Redesigning a Minibinder for a DUF1844 Domain-Containing Protein, Mutation by Mutation

The target is a DUF1844 domain-containing protein from an unclassified member of the Planctomycetota, and the binder is a minibinder of 69 residues.

Target sequence: MAAREEEEKKKEAAEEPGREGPLPQGSLGALINMLTTQALFALGFLQIKGEEPREPDLNLARYNIDMLQALQEKTKGNLTAEEQKLLKNTLSELQMGYVSLANQLSAQQEG

Starting binder sequence: SSNSRRKFLKEIVAENLEVFLRILKRGIKRVKDPEVKRILEEIYEELEELLEALEDDDDNVEINFFFFQ

Predicted complex (target, then binder):
């Protein structure tokens, strides 16, 4: 029993230690990164070169952007400089991306 | 510049995917239904490919912002 458990534990660690290691400590930065990533996927902005672009979902993108906006408002005055810069910059990029995509989709419907 | 903004967002996505893949791998180990497990493993491999492309300095991932001035 103990020898088998030790062998399985060793095997897991050797195969992919960067993926199978302990989870990092949760943080506000990690939360911002998660919401930002979800918004970018929803906008269809992430693609590997040579692959088809993903279809955008503006409602899902807005949902994640709204969550980031609420987070910014509720944390006002309590952020480190790094956290404030990260949140401000991600919101700016996502809001510009959202408006640009919405305008592009509207123009396609008129044409 | 748009290159600096694309690099900034790529780093955010790469950092998040690193954590998400660890979470997903732990979840896959607990799945009992072999068909569901295989589907989740395929999703894992696709996301791992994206993460590897994001970590590669050759710019194999594009973030398309259609910002028209």
């Amino acid at each position: 029993m103990a020898a088998r458990e030790e062998e399985e534990k060793k095997k897991e660690a050797a195969e992919e230690p960067g993926r199978e290691g302990p989870l990092p400590q949760g943080s506000l930065g990690a939360l911002i990164n998660m919401l930002t990533t979800q918004a970018l996927f929803a906008l269809g902005f992430l693609q590997i070169k040579g692959e088809e672009p993903r279809e955008p979902d503006l409602n899902l993108a807005r949902y994640n952007i709204d969550m980031l906006q609420a987070l910014q408002e509720k944390t006002k005055g309590n952020l480190t400089a790094e956290e404030q810069k990260l949140l401000k910059n991600t919101l700016s990029e996502l809001q510009m991306g959202y408006v640009s995509l919405a305008n592009q989709l509207s123009a396609q419907q008129e044409g | 510049s748009s290159n600096s903004r694309r690099k900034f967002l790529k780093e955010i996505v790469a950092e998040n995917l690193e954590v998400f893949l660890r979470i997903l791998k732990r979840g896959i180990k607990r799945v009992k239904d072999p068909e569901v497990k295989r589907i989740l493993e395929e999703i894992y491999e696709e996301l791992e490919e994206l993460l590897e492309a994001l970590e590669d300095d050759d710019d194999n991932v594009e973030i398309n912002f259609f910002f028209f001035q």

Every structure and every binding effect described here was computed, not observed in an experiment.

The first candidate carried F67Y. F67 sits in the loop at the binder's C-terminal end, where its ring packed on the target's M96. The mutation is predicted to be beneficial, and Y67 joined the incumbent. The new side chain lay against the target's P56 and L101 instead of M96, while the backbone of Y67 hydrogen-bonded to Q104. Next to it, the binder's F68 also came to rest on Q104. Tyrosine keeps the aromatic ring and adds a polar hydroxyl, which probably suits a site that mixes greasy and polar groups.

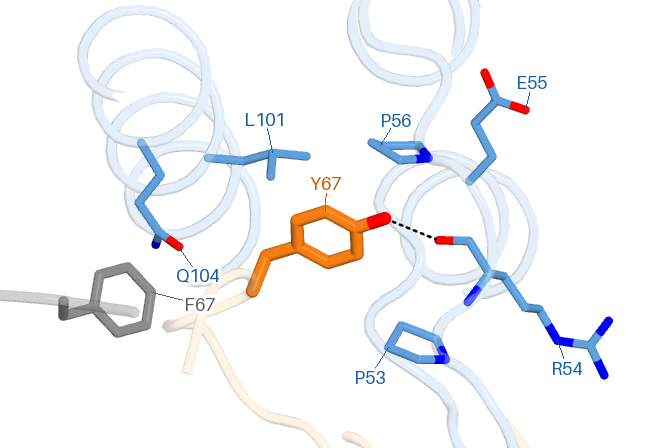
F67Y, with the old side chain in gray, the new one in orange and the target's residues, including P56, L101 and Q104, in blue. Here and below, any dashes link polar atoms that lie close in one sampled model; a bond that most other predictions lack is treated as absent in the text.

The next candidate combined L50Y + E62L. L50, in the binder's second helix, packed on the target's F41 and I48. E62, in the binder's short strand, paired backbone to backbone with the target's Q47 and laid its side chain on K49. Together the two mutations are predicted to be deleterious, so the incumbent stayed. Y50 kept F41 and I48 and added L46, and L62 kept the backbone pairing but lost K49. Contacts from F65 to G97 and from F68 to Q104 also disappeared. Leucine cannot offer K49 an opposite charge, which may have contributed, but the pair cannot be split.

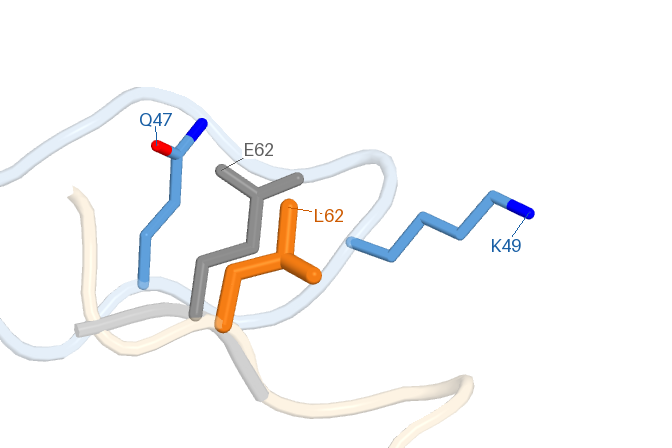
E62L in the binder's strand, with the target's Q47 and K49.

E15F + L50F came next. E15, in the first helix, hydrogen-bonded to the target's N33, while L50 still packed on F41 and I48. Predicted binding was weaker than the incumbent's, and neither mutation was kept. F15 packed on A30 and N33, and F50 held its two old neighbors and gained L46. Contact was therefore not lost overall. One plausible cost is that phenylalanine's side chain cannot hydrogen-bond to N33 as glutamate's did, though the loss could equally come from position 50.

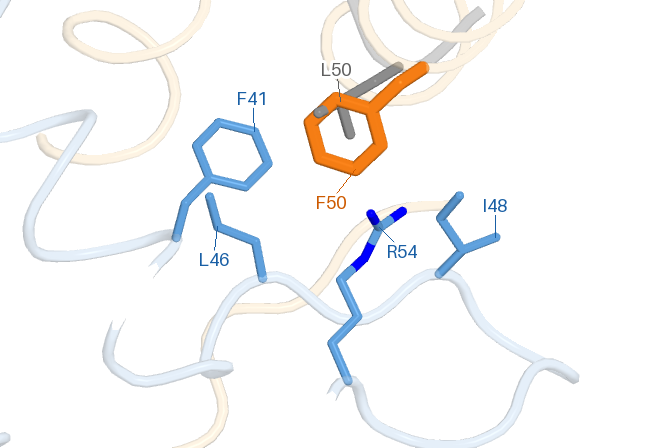
L50F in the second helix, beside the target's F41, L46, I48 and R54.

R5N + K25L changed two basic residues of the first helix. R5 packed on the target's E93 and formed a salt bridge with it; K25 lay against E20. This pair is predicted to be neutral, and the incumbent was left as it was. N5 still touched E93 and hydrogen-bonded to it, and L25 packed on R19 and E20. The new hydrogen bond may have made up for much of the lost charge pairing at E93, though a gain at one position could also be hiding a loss at the other.

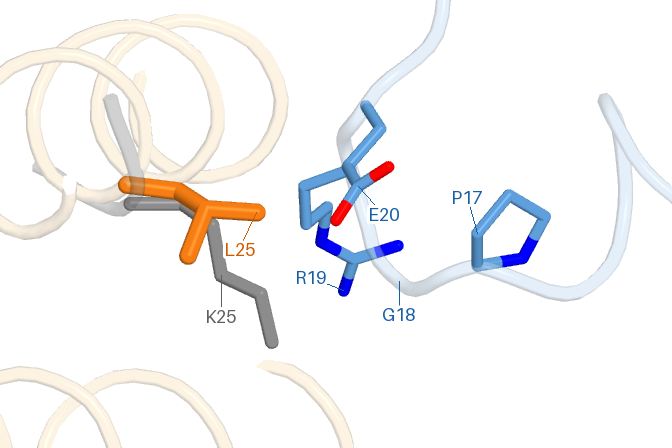
K25L in the first helix, near the target's G18, R19 and E20.

N16D + E48D followed. N16, midway along the first helix, packed on the target's N33, M34 and T37. E48, in the second helix, formed a salt bridge with R19. Predicted binding was stronger, and both mutations were carried forward. D16 kept all three neighbors and added a hydrogen bond to T37, and D48 kept its salt bridge. Around R19, L51 now packed and E55 formed a second salt bridge. More negative charge around a positive arginine is a reasonable explanation, as is the new bond to T37; the two were never tested apart.

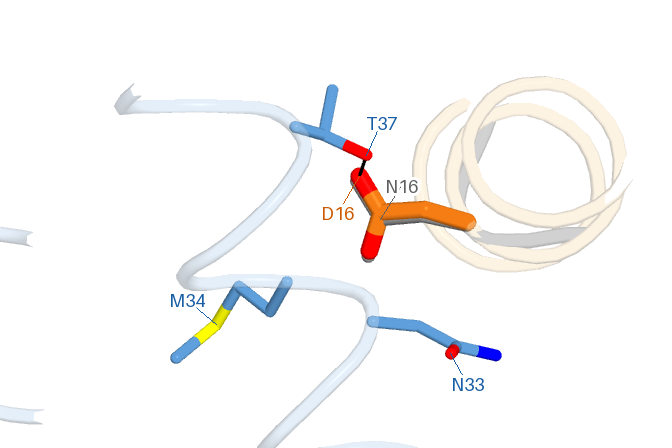
N16D in the first helix, with the target's N33, M34 and T37.

Another candidate paired L50Y + E62D. In the incumbent, L50 packed on F41 and I48, and E62 paired with Q47 through its backbone. The combination is predicted to be deleterious, and the incumbent held. Y50 reached L46, Q47 and I48 but let go of F41. D62 made only marginal contact with Q47, I48 and K49, without the steady backbone pairing, and F65 lost G97 along with its backbone hydrogen bonds to S100 and Q104. The weakened strand pairing is a likely part of the loss, although the tyrosine's share is unknown.

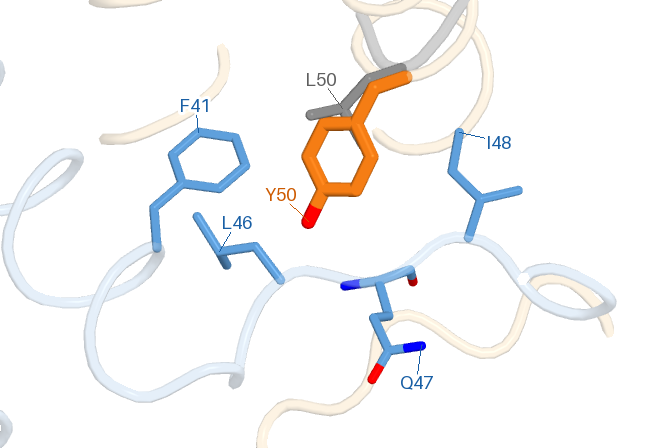
L50Y in the second helix, alongside the target's F41, L46, Q47 and I48.

E52W was tried alone. E52 is in the second helix and made only slight contact with the target's R19. The swap to a large aromatic side chain is predicted to be neutral, so the incumbent did not change. W52 found no lasting contact with the target at all, while Y67 gained a hydrogen bond from its side chain to the backbone of R54. Position 52 seems to lie at the margin of the interface, where there is little to lose and size alone gains nothing.

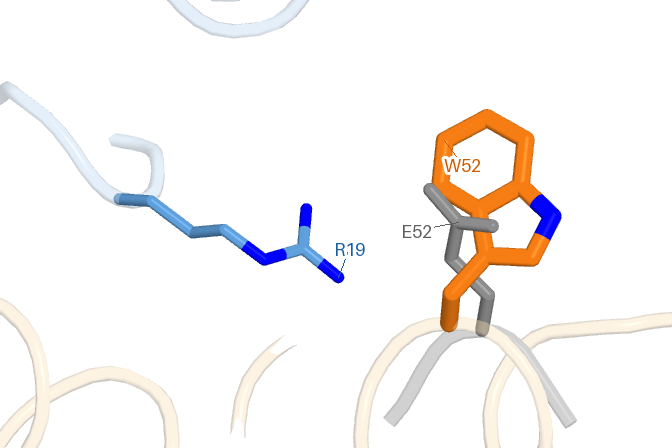
E52W in the second helix, with the target's R19.

L21I was a subtle change between two greasy side chains of equal size. L21, in the first helix, packed on the target's R19. Even so, a loss was predicted, and L21 was retained. I21 still packed on R19, and the only contact that went missing was a salt bridge between the binder's K25 and the target's E20. That is a thin explanation, because replacing K25 in an earlier pair had cost nothing overall. Isoleucine is branched closer to the backbone than leucine, which may fit less well here, but the contacts do not settle it.

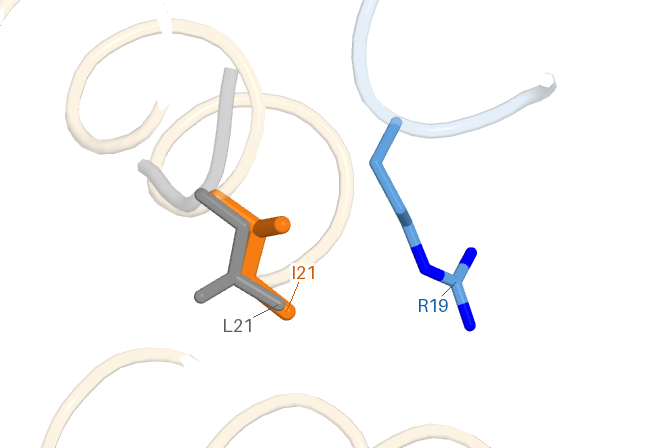
L21I in the first helix, beside the target's R19.

I12S + L51E put polar groups in place of two greasy ones. I12, in the first helix, packed on the target's N33, T36 and L86; L51, in the second helix, packed on R19. This candidate is predicted to be strongly deleterious, and the incumbent remained. S12 kept only N33, now with a hydrogen bond, and E51 of the binder formed a salt bridge with R19. Meanwhile L9 came away from L40, E55 lost its own salt bridge with R19, and F65 lost its backbone bond to Q104. The small, polar serine probably could not replace isoleucine's greasy contact with L86, though L51E may share the blame.

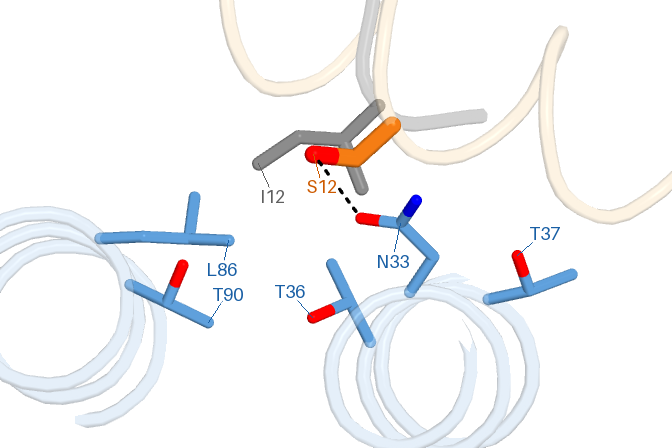
I12S in the first helix, with the target's N33, T36, T37, L86 and T90.

N64V, another single mutation, fell in the loop just after the binder's strand. N64 made slight contact with the target's F45. Predicted binding was weaker, so the asparagine stayed. V64 paired backbone to backbone with F45, and the backbone of Y67 bonded to S100. In exchange, F65 gave up its backbone hydrogen bonds to S100 and Q104, and Y67 moved off P56. The loss may therefore reflect a shift of the whole tail more than anything valine itself did at the surface.

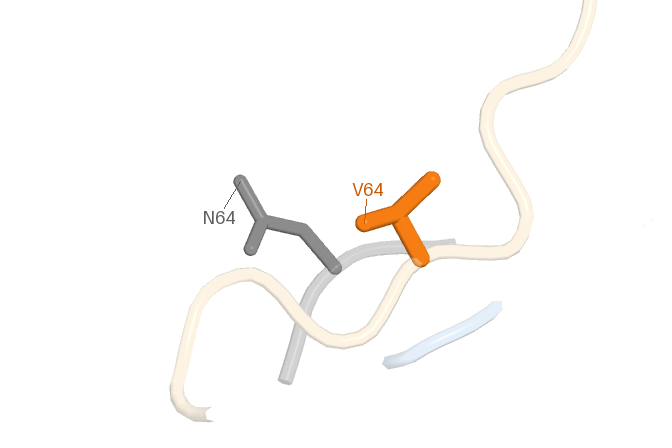
N64V in the loop after the strand, where no target residue lies close enough to be drawn.

F66T targeted the same loop. F66 brushed the target's S100 and Q104 without settling on either. The mutation is predicted to be neutral, and the incumbent was kept. T66 had a similarly loose contact with Q104 alone. An aromatic ring that finds no firm partner contributes little, which would explain why a much smaller, more polar residue could stand in for it.

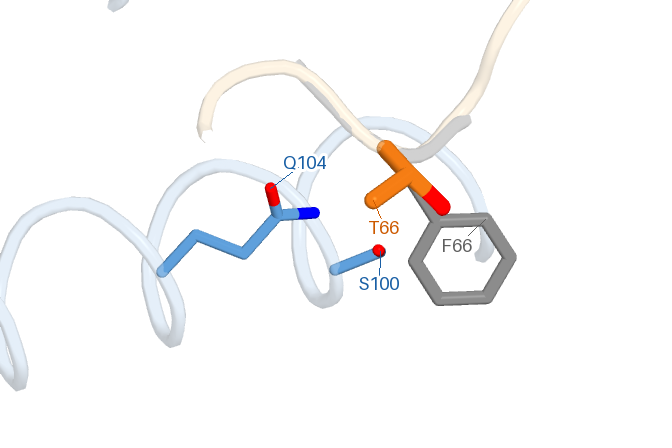
F66T in the C-terminal loop, with the target's S100 and Q104.

E49R + L50Y altered neighboring residues in the second helix. The binder's E49 sat near the target's E51, two negative charges close together, and L50 packed on F41 and I48. A gain was predicted, and both mutations entered the incumbent. R49 formed a salt bridge with the target's E51, and Y50 packed on F41, L46, I48 and R54, though Y67 lost L101. Turning a repulsion into an attraction is an appealing reason, but tyrosine's wider contact may also have helped. Y50 had appeared in two weaker candidates, each time with a change at E62, so those results do not show that tyrosine itself is harmful.

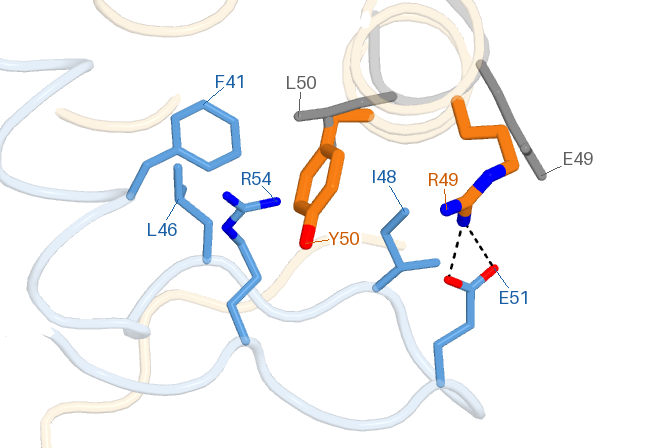
E49R and L50Y in the second helix, with the target's F41, L46, I48, E51 and R54.

I63V trimmed a greasy side chain in the binder's strand, where I63 packed on the target's L46. It is predicted to be neutral, and I63 was kept. V63 touched F45 and L46 only lightly, while Y44 settled on R19. Valine is just one carbon smaller and equally greasy, so a small effect is unsurprising.

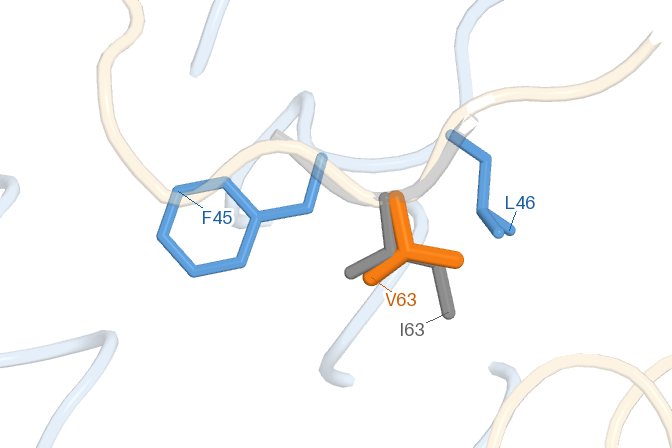
I63V in the binder's strand, near the target's F45 and L46.

Y44F + F68L joined a change in the second helix to one in the tail. Y44 made slight contact with the target's R19. F68 packed on Q104 and L105, and its backbone hydrogen-bonded to Q104. The prediction showed no real difference, so neither was adopted. F44 packed on R19, and L68 kept the backbone bond and lay on Q104 and Q108. Both replacements are greasy, like much of what they replaced, which fits the flat result.

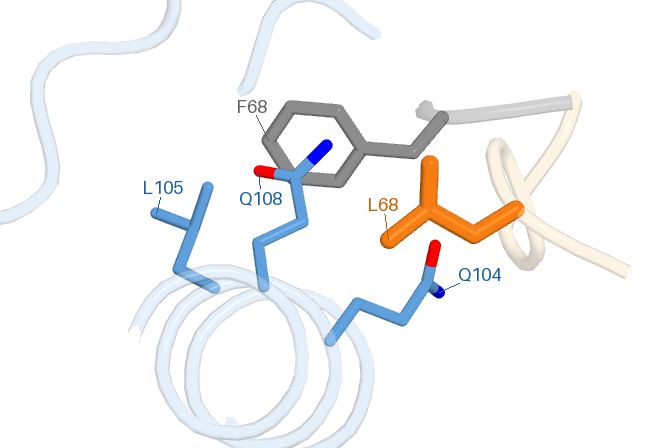
F68L in the C-terminal loop, with the target's Q104, L105 and Q108.

N3E + Y44F took in the start of the first helix, where N3 had no lasting contact with the target, and again Y44, loosely placed by R19. Predicted binding was unchanged, and the incumbent stood. E3 also found no partner. F44 packed on P17 and R19, and Y67 regained L101, but R22 stopped packing on R19. The tyrosine's hydroxyl appears to matter little at position 44.

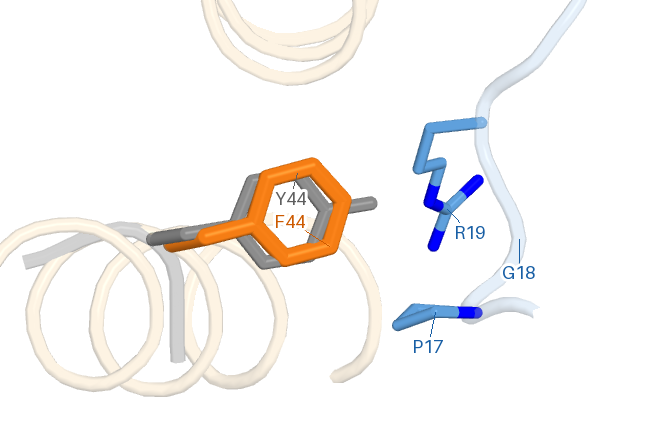
Y44F in the second helix, with the target's P17, G18 and R19.

F65L + F68D changed two aromatic residues of the tail. F65 packed on the target's F45, M96 and G97 and made backbone hydrogen bonds to S100 and Q104; F68 held Q104 and L105 as before. This pair, too, is predicted to be neutral, and was not carried forward. L65 kept only F45, and D68 had no steady contact. Y44 gained R19 and N64 a hydrogen bond to Q47, while A53 lost I48. So much lost contact would suggest a penalty, and the contacts do not explain why none was predicted.

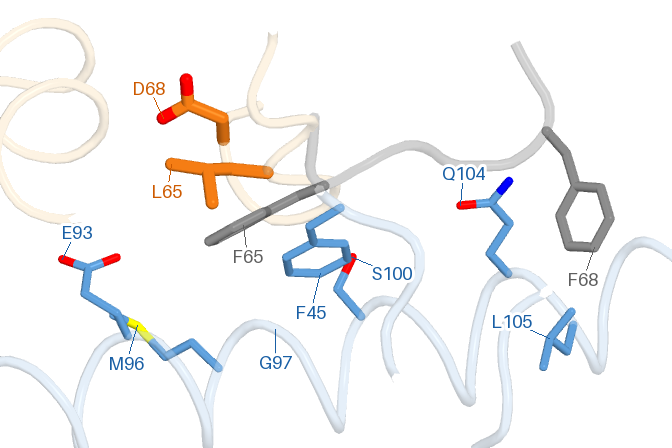
F65L and F68D in the tail, with the target's F45, M96, G97, S100, Q104 and L105.

E18S + F65M returned to F65, with its same set of contacts, and to E18, a first-helix residue with no lasting partner. The outcome is predicted to be neutral, leaving the incumbent in place. S18 was as idle as E18. M65 packed on F45 alone, without M96, G97 or the backbone bonds. Methionine is also greasy, which may be enough at this position.

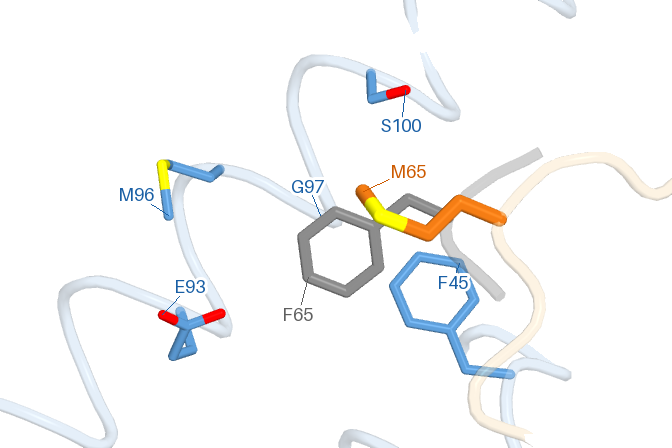
F65M in the C-terminal loop, with the target's F45, M96, G97 and S100.

F8Q + Y50D made two contact residues more polar. F8, in the first helix, packed on the target's L86, N89 and T90; Y50 packed on F41, L46, I48 and R54. Predicted binding was weaker, and both aromatic residues stayed. Q8 only grazed L86 and N89. D50 kept I48 and formed a salt bridge with R54, but the binder's E46 lost its own salt bridge to that arginine, and V13 and I63 came off L46. Losing greasy contact on both helices is the likely reason, with the shares unknown.

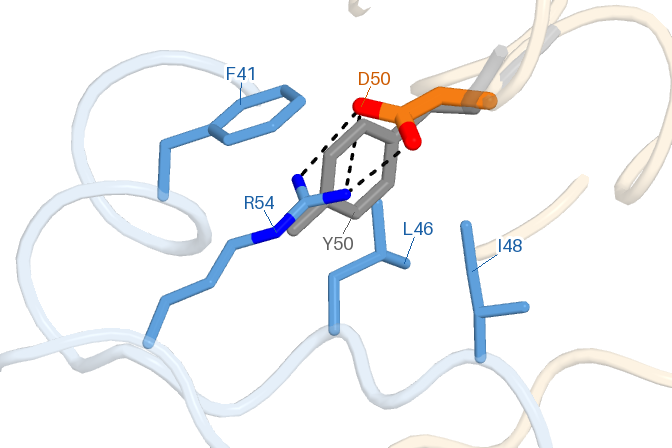
Y50D in the second helix, with the target's F41, L46, I48 and R54.

The best design overall is therefore the starting binder with N16D, E48D, E49R, L50Y and F67Y. Its predicted binding is far stronger than the starting design's.

Final binder sequence: SSNSRRKFLKEIVAEDLEVFLRILKRGIKRVKDPEVKRILEEIYEELDRYLEALEDDDDNVEINFFYFQ

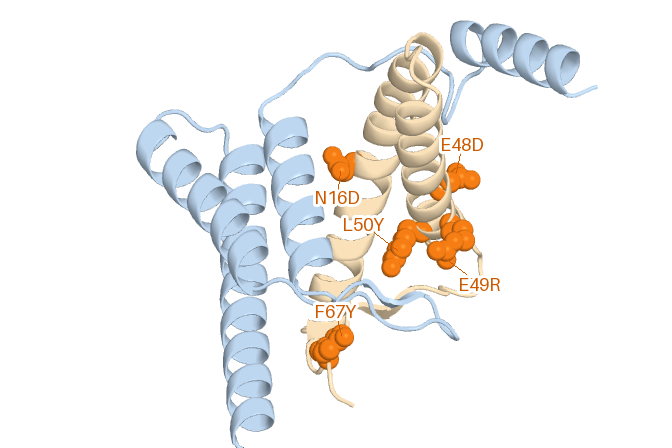
The whole final complex, with the target in pale blue, the binder in pale orange and the side chains that differ from the start as orange spheres.

Taken together, the predictions favor a binder that matches greasy patches with greasy side chains and charges with their opposites. On the first helix, F8 and I12 cover the target's L86 and its surroundings, and both are best left large and greasy, though each was replaced only alongside another mutation. L21 is best left as leucine. D16 suits the patch of N33, M34 and T37, and E15 offers N33 a hydrogen bond. On the second helix, position 50 wants a side chain that can cover F41, L46 and I48; tyrosine did so in the final design, beside an arginine that answers the target's E51. Acidic residues at 48 and 55 suit the target's R19. In the strand, E62 is worth keeping for its pairing with Q47 and its closeness to K49, while I63 tolerates valine. In the tail, N64 should stay and tyrosine is favored at 67, whereas 65, 66 and 68 appear more forgiving. What to avoid is a polar residue in a greasy contact, a like charge facing the target's E51, and the assumption that more contacts always mean stronger predicted binding.